# A helical minibinder against a Heliobacterium anti-sigma factor antagonist

The binder covered a largely helical surface of the anti-sigma factor antagonist from Heliobacterium, where exposed hydrophobic side chains were bordered by serines, a glutamine and several charged residues. It was a 78-residue minibinder that met this surface with two helices. All complexes here were modeled, and the binding outcomes were predicted from them rather than measured.

Target sequence: MQLSHKITFDGNDVYVKLVGNITLIKARKFKEVILEFIDQGKFNVHIDLSSVDLIDSMAISALIALLKRTHEYGGQLYLNNPNRFVLQVFKITRLNEVFTIQ

Starting binder sequence: FYERLLKRFKRELPRLRRLLKRLEREERAGAGSRREQRERRQTIRLAKIGIKLWKGLIKNAREEIREERREQGEENNN

Modelled complex:
Amino acid sequence: MQLSHKITFDGNDVYVKLVGNITLIKARKFKEVILEFIDQGKFNVHIDLSSVDLIDSMAISALIALLKRTHEYGGQLYLNNPNRFVLQVFKITRLNEVFTIQ
Amino acid sequence: FYERLLKRFKRELPRLRRLLKRLEREERAGAGSRREQRERRQTIRLAKIGIKLWKGLIKNAREEIREERREQGEENNN
Repeated sequence: MQLSHKITFDGNDVYVKLVGNITLIKARKFKEVILEFIDQGKFNVHIDLSSVDLIDSMAISALIALLKRTHEYGGQLYLNNPNRFVLQVFKITRLNEVFTIQ
Repeated sequence: FYERLLKRFKRELPRLRRLLKRLEREERAGAGSRREQRERRQTIRLAKIGIKLWKGLIKNAREEIREERREQGEENNN
């Protein structure tokens, strides 16, 4: 069982730390939770990927949905500290040109 | 939004398929040193992962566009 993700708030910002492999069911759940925060005024979303080992199309689709929703409210989505493998996946797909990766 | 994103995905998928096809041809020919061959095999793995990801992303983007049209919201990205 994966431990719960950590969520903290600062004004209009929400900071989410994801841990482990973000698979089909977990990707849908974190998407739903964060979309609700965005709809409630947390327009700037910071996703910490430093503890994420694997990423798949469902996880990326969830991040795209978050990107769209933040932009609809005039906010931003930040993806922080991906490991080498995840970064290579973003680069070979050129998704590093779609997301703000820090 | 998804329409612009889908246009980008449709451009990028053929790029990866073309890269993979070239690398697999070079692999069958035994091109390069042992180190170069090992690096090529790693790139082949990443390209295959990327193609699988793009196929899933294209499918998901198409579903999102279909859902947006059904809802008929005022979401013009103009």

At the start, the binder's N-terminus lay near target Ile64 and Lys68, and helix 1 ran past target Val98, Glu97, Arg94 and Ile92. Helix 2 crossed from target Phe85 and Gln88 toward Ser57, Ile60 and Ser61. Each mutant was made from the running best and compared with it, and every substitution below refers to the binder.

## Helix 2 beside target Ile60

The first mutant, Leu53Phe with Glu75Asp, had lower predicted affinity than the starting design. Leu53, in helix 2, had rested against target Asp56, Ser57 and Ile60. The phenylalanine gave up Ser57 and reached Ile55 and Val89, while position 75 made no lasting contact in either form. The ring may have fitted poorly despite its wider reach, though it was not tested alone.

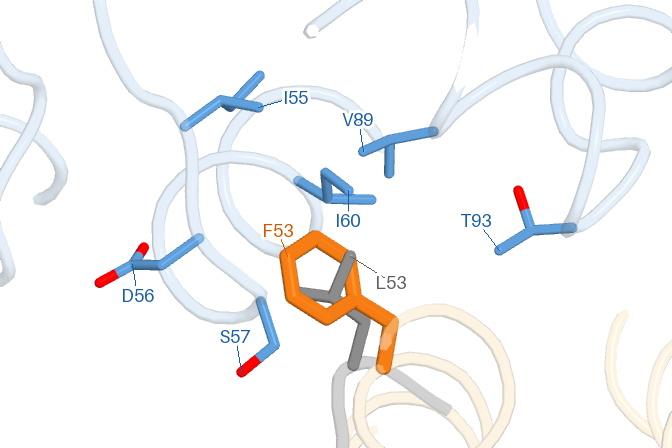
Leu53Phe near target Asp56, Ser57, Ile60 and Val89, with the old side chain in gray, the new one in orange and target residues in blue. Throughout, dashed lines are the polar contacts of just the one model drawn; the description keeps to bonds found in a majority of the models.

Leu57Ile with Glu68Asp outperformed the starting design in silico and became the running best. Binder Leu57 had touched target Ser57, Ile60 and Ser61, of which isoleucine kept only Ile60. The shorter aspartate lost the salt bridge to target Lys68, while binder Trp54 gained a hydrogen bond to the backbone of target Thr93. That bond may have helped, but the substituted residues' own contacts did not explain the gain.

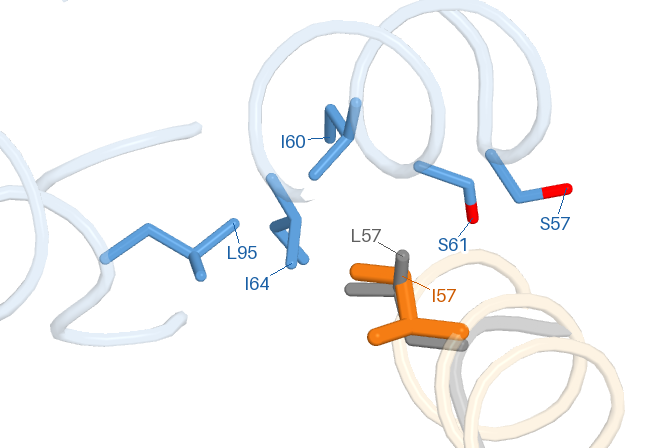
Leu57Ile beside target Ser57, Ile60 and Ser61.

## Helix 1 and the face around target Ile92 and Thr93

Pro14Ala raised predicted affinity and was carried forward. Neither residue at this helix 1 position held a steady contact with the target. Nearby, binder Leu16 gained target Thr93, while binder Phe1 and Leu5 lost target Leu67 and Ile64, respectively. Proline lacks the amide hydrogen needed for helical hydrogen bonding, so alanine plausibly gave a more regular helix.

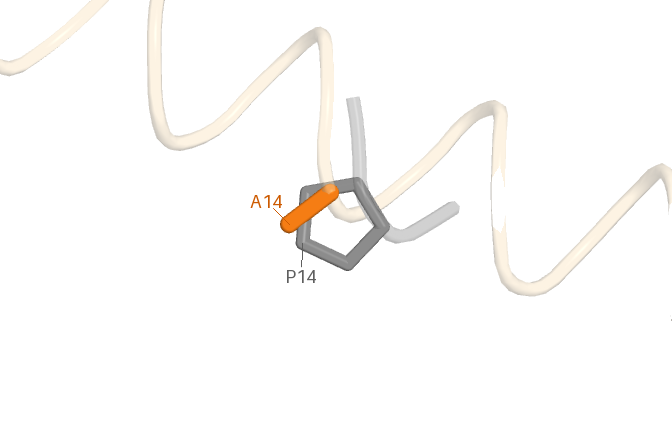
Pro14Ala, with no target residue close enough to be drawn.

With Leu46His and Ala47Gly, predicted affinity fell sharply. Leu46, in helix 2, had lain against target Gln88 and Ile92, and histidine retained only Gln88. Position 47 merely grazed Ile92 before and after, and binder Leu16 lost target Thr93. A polar ring probably made a poor cover for Ile92, and glycine may also have loosened the helix.

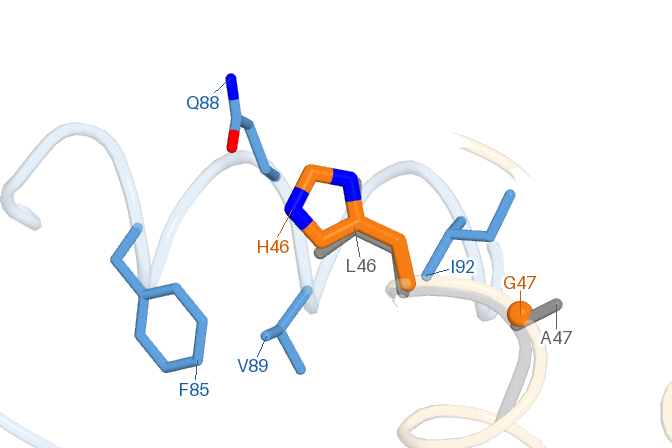
Leu46His and Ala47Gly near target Phe85, Gln88, Val89 and Ile92.

Arg4Lys left predicted affinity about the same and was not kept. Neither side chain engaged the target consistently from this spot in helix 1, and the exchange preserved the positive charge.

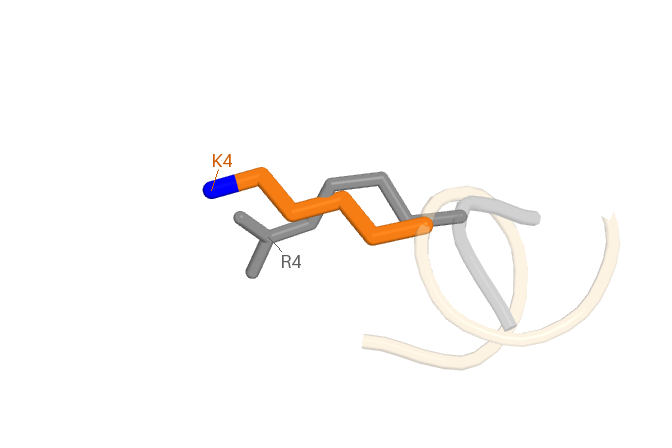
Arg4Lys, with no target residue within drawing range.

Trp54Leu outperformed the running best in silico and replaced it. The tryptophan in helix 2 had contacted target Thr93 and Leu95 and hydrogen-bonded to the Thr93 backbone, whereas leucine simply leaned on Thr93. Elsewhere, binder Phe1 gained target Ile64 and Leu67, and binder Leu5 gained target Val98. Removing the bulky indole may have let helix 1 settle closer, more than repaying the lost hydrogen bond.

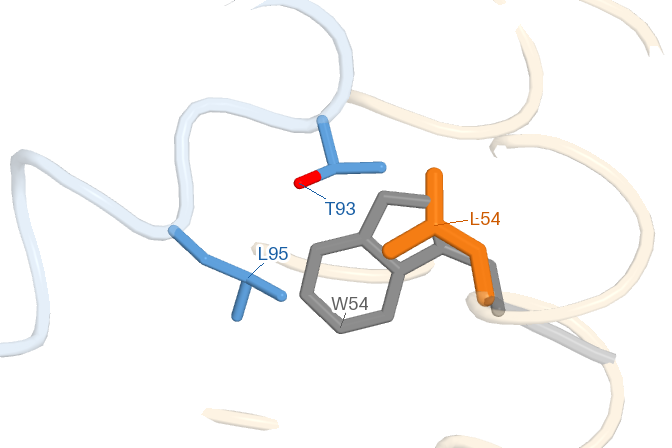
Trp54Leu next to target Thr93 and Leu95.

## The N-terminus and the length of helix 2

Tyr2Leu performed about as well as the running best in silico and was set aside. Near the start of helix 1, tyrosine had lain across target Ile64 and Lys68. Leucine only brushed Ile64, and binder Phe1 lost that residue too. These peripheral contacts apparently contributed little.

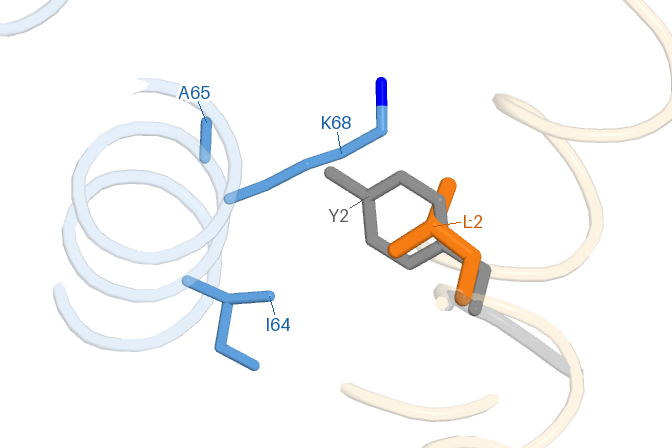
Tyr2Leu near target Ile64, Ala65 and Lys68.

Predicted affinity was higher for Gln42His with Ile57Leu, which became the running best. Binder Gln42, in helix 2, had scarcely reached target Gln88, but histidine hydrogen-bonded to it. The restored leucine kept target Ser57 and Ile60, which isoleucine had by then been touching, and added Leu95. Binder Leu5 also regained target Ile64. Either the polar pairing or the added hydrophobic contact could have been responsible.

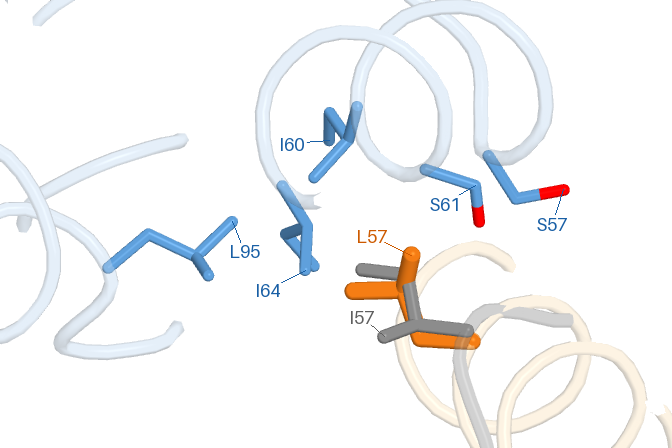
Ile57Leu among target Ser57, Ile60 and Leu95.

The Leu46Asn and Leu54Met mutant underperformed in silico. Leu46 had covered target Phe85, Gln88 and Ile92, while asparagine made only glancing contact with the last two. Methionine met target Thr93 just as Leu54 had. This pointed toward position 46, where, as with histidine, a polar residue had loosened its hold on hydrophobic surface, although methionine could have contributed.

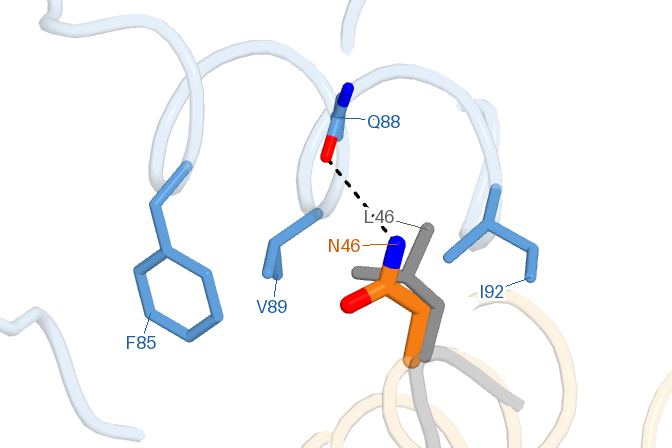
Leu46Asn facing target Phe85, Gln88 and Ile92.

Arg8Phe with Leu53Ile made little difference to predicted affinity, and the running best stood. In helix 1, phenylalanine gave up the arginine's salt bridge to target Glu97, kept Val98 and gained Arg94. In helix 2, isoleucine held target Asp56 and Ile60 but not Ser57. Both substitutions seemed tolerable, unless their effects canceled.

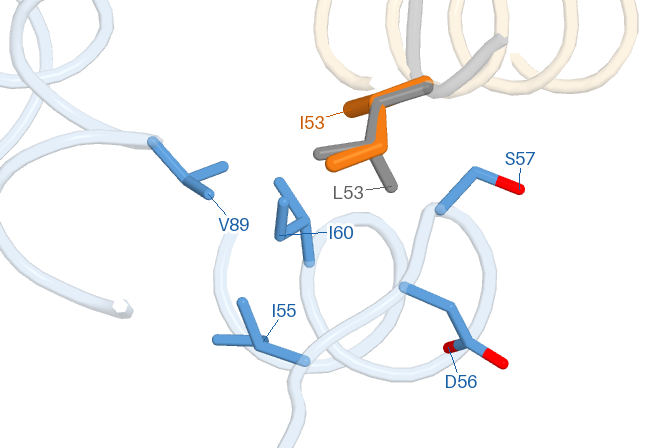
Leu53Ile beside target Asp56, Ser57 and Ile60.

Phe1Ala with Leu46Val gave higher predicted affinity, and both were carried forward. The terminal phenylalanine had touched target Ile64 and Lys68, whereas alanine only skimmed Lys68, and binder Leu5 lost target Val98. Valine kept target Gln88 and Ile92 and traded Phe85 for Val89. A compact hydrophobic residue may have suited this patch, though the pairing left the credit unassigned.

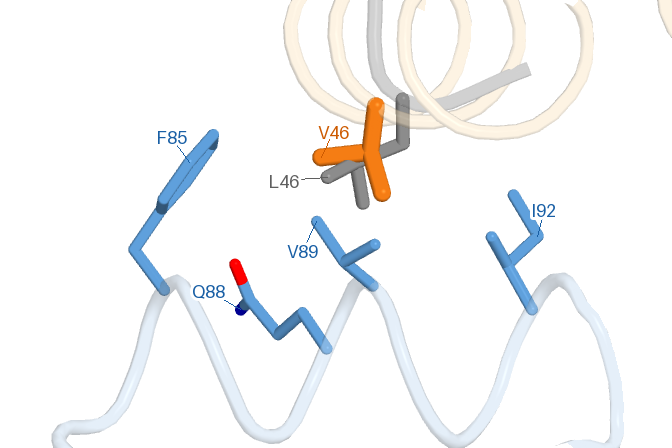
Leu46Val against target Phe85, Gln88, Val89 and Ile92.

## The center of the interface

Leu53Ala with Leu54Phe underperformed by a wide margin in silico. Alanine retained target Ser57 and Ile60 but lost Asp56, and phenylalanine added target Leu95 to the Thr93 contact. Binder Leu57 lost target Ser57, Ile60 and Leu95 altogether, while binder His42 and Val46 gained target Phe85 and binder Ile49 gained target Asp56. Shrinking one side chain and enlarging its neighbor may have tipped helix 2, lifting its Leu57 from the surface.

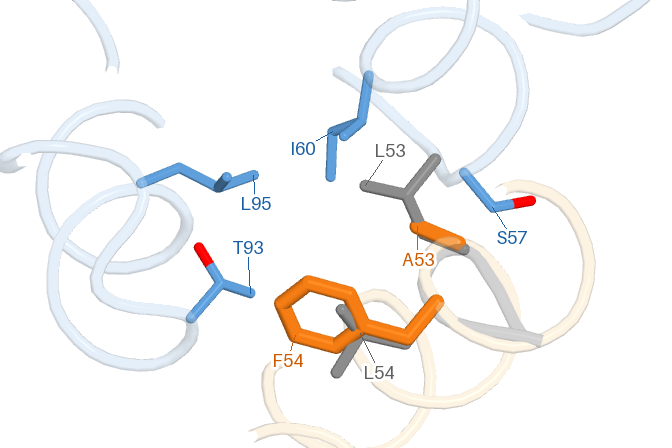
Leu53Ala and Leu54Phe near target Ser57, Ile60, Thr93 and Leu95, with the old binder laid onto the new pose.

Arg15Leu with Leu53Arg lowered predicted affinity. Arg15, in helix 1, had hydrogen-bonded to the backbone of target Ile92 and lain along Arg94 despite their like charges, and leucine held neither. Arg53 stayed against target Asp56 and Ile60, hydrogen-bonded to the Ile55 backbone and made a backbone hydrogen bond with target Ser57. Binder Leu57 added target Ser61. The new bonds perhaps could not offset losing Arg15 or placing a charge beside Ile60.

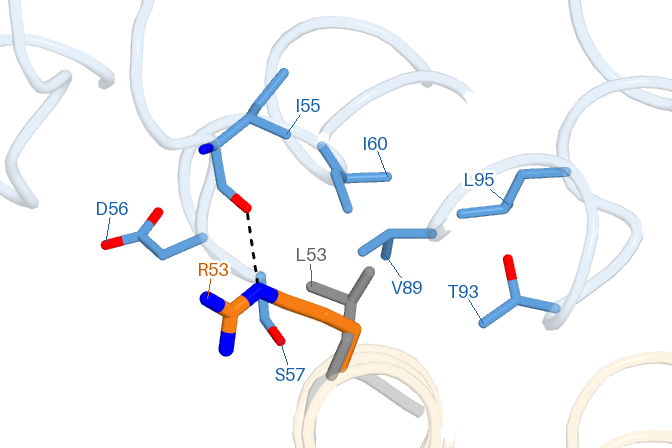
Leu53Arg near target Ile55, Asp56, Ser57 and Ile60.

Predicted affinity was much lower for Phe9Lys. The phenylalanine in helix 1 had rested on target Ile64, which lysine hardly reached. Neighboring binder Arg8 lost both its salt bridge to target Glu97 and its contact with Val98, although binder Val46 gained target Phe85. As a lone substitution, this tied the loss to position 9, where the ring probably seated helix 1 on hydrophobic surface ill suited to a charge.

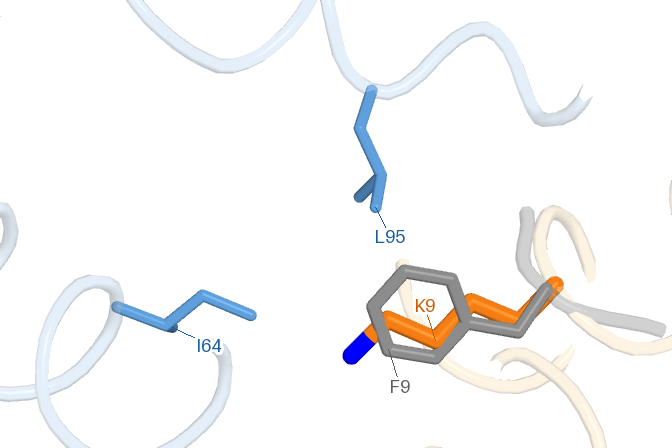
Phe9Lys beside target Ile64 and Leu95.

Tyr2Gln with Gly50Asn fell far below the running best in silico. Tyr2 had contacted target Lys68, and Gly50, in helix 2, had sat at the fringe of target Thr93. The mutant could not be placed reliably on the target, so its contacts were unknown. Since position 2 had tolerated leucine, crowding at position 50 was the likelier explanation, though unproven.

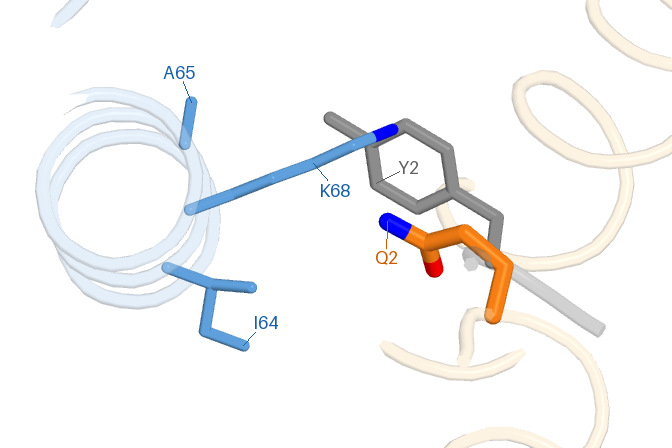
Tyr2Gln with target Ile64, Ala65 and Lys68.

Gly50Glu with Leu57Tyr also gave much lower predicted affinity. Before the change, Gly50 had been just within reach of target Thr93, and binder Leu57 had met target Ser57, Ile60 and Leu95. Again the modeled arrangement was too uncertain for new contacts to be read. Both substitutions added bulk and polarity, and either might have obstructed helix 2.

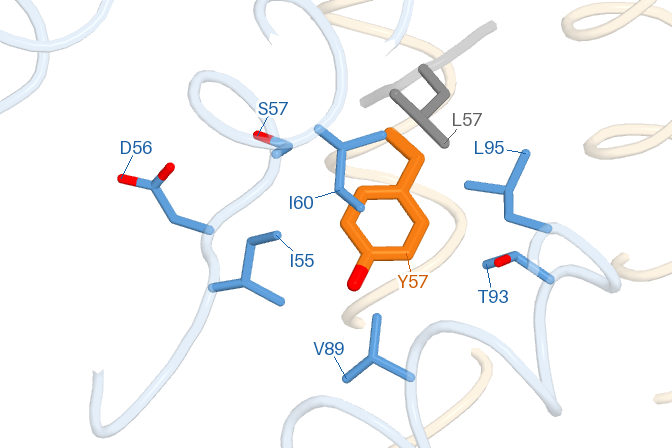
Leu57Tyr with target residues including Ser57, Ile60, Thr93 and Leu95.

Leu57Tyr alone underperformed in silico, though less severely than the pair. Tyrosine left the leucine's partners, target Ser57, Ile60 and Leu95, for Ser61 and Ile64. Binder Leu53 lost target Ser57, while binder Leu5 and Phe9 gained target Val98 and Leu95, respectively. The ring seemed too large for a site that had accepted leucine and isoleucine. The comparison also implicated Gly50Glu in the pair's larger loss.

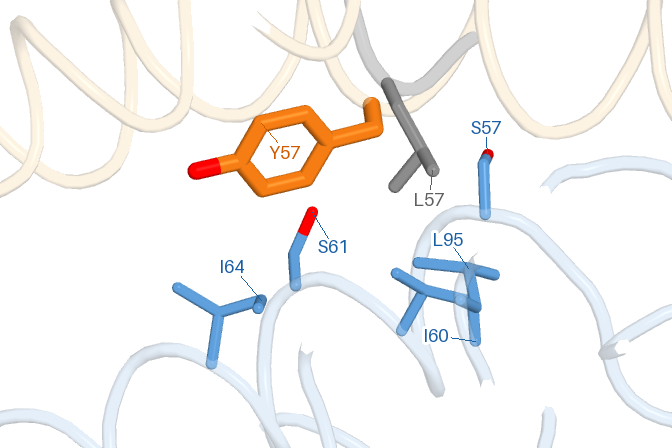
Leu57Tyr among target Ser57, Ile60, Ser61, Ile64 and Leu95.

## The flanks near target Lys68 and Arg94

Leu5Tyr with Gly56Asp left predicted affinity essentially unchanged, and neither was adopted. In helix 1, tyrosine kept the leucine's contact with target Ile64 and added Lys68. In helix 2, aspartate settled against target Ser57, which glycine had only approached. Binder Leu57 lost target Leu95, which may have offset the additions at the rim.

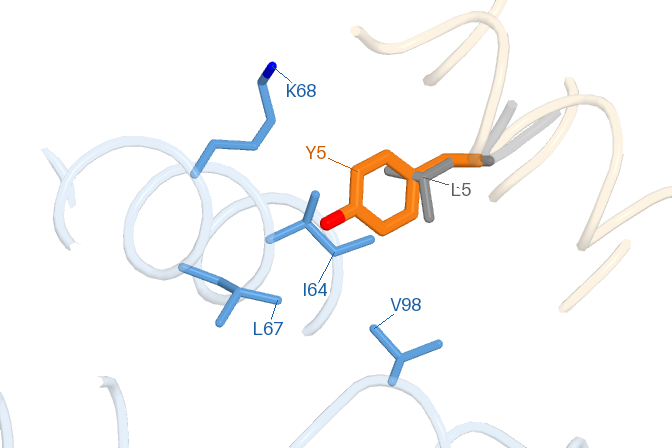
Leu5Tyr near target Ile64, Leu67, Lys68 and Val98.

Glu12Leu with Ile49Leu produced a steep drop in predicted affinity. Glu12, in helix 1, had formed a salt bridge with target Arg94. Leucine touched Arg94 and Thr93 but could not pair with the charge. In helix 2, Leu49 kept target Phe85 and exchanged Val89 for Ile92.

Binder Arg15 also lost its hydrogen bond to target Ile92, and binder Arg8 lost target Val98. Binder Phe9 moved from target Ile64 to Leu95, and binder Leu53 gained target Val89. Glu12 may have made the closeness of binder Arg15 and target Arg94 tolerable, but its effect was not separated from that of Ile49Leu.

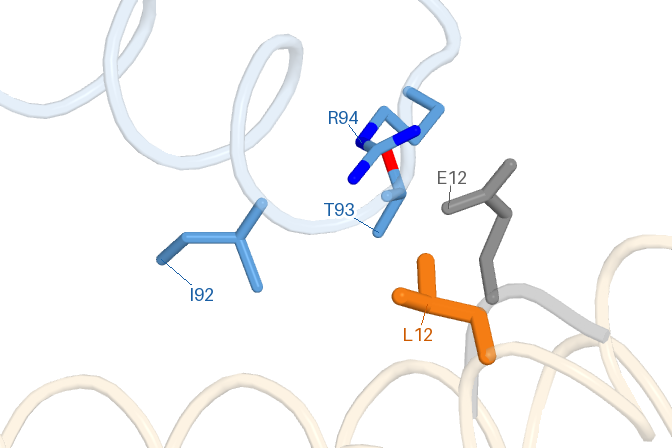
Glu12Leu beside target Ile92, Thr93 and Arg94.

## The interface as a whole

The best design overall was the one produced by Phe1Ala with Leu46Val. It also carried Pro14Ala, Gln42His, Trp54Leu and Glu68Asp, with position 57 back at leucine. It far outperformed the starting design in silico, and its interface was modeled with confidence.

Final binder sequence: AYERLLKRFKRELARLRRLLKRLEREERAGAGSRREQRERRHTIRVAKIGIKLLKGLIKNAREEIREDRREQGEENNN

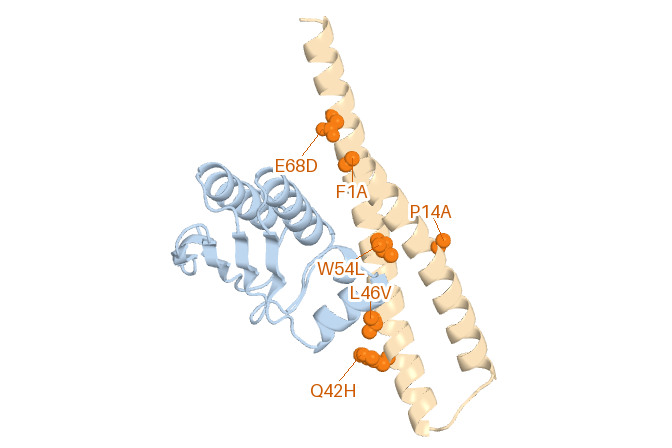
The whole final complex, with the target in pale blue, the binder in pale orange and side chains that differ from the start as orange spheres.

On helix 2, the predictions favored aliphatic side chains of moderate size: Val46 and Ile49 over target Val89 and its neighbors, Leu53 and Leu57 around target Ile60, and Leu54 against target Thr93. They also favored keeping glycine at position 50, although its replacements were tested only in pairs. Polar partners lay at either end, with binder His42 hydrogen-bonded to target Gln88 and binder Asn60 to target Ser61.

On helix 1, the predictions favored hydrophobic Phe9 against target Ile64 and alanine over proline at position 14. Binder Leu16 and Leu19 covered target Ile92 but were never varied. Evidence from paired substitutions supported keeping Glu12 opposite target Arg94, with binder Arg15 bonded to the target Ile92 backbone. Contacts with target Lys68 and the salt bridge to Glu97 appeared more dispensable.

The clearest things to avoid, by these predictions, were lysine at binder position 9, tyrosine at 57 and tryptophan at 54, each judged by a single substitution. Paired substitutions also argued against polar residues at 46, larger polar side chains at 50, and aromatic, charged or very small residues at 53.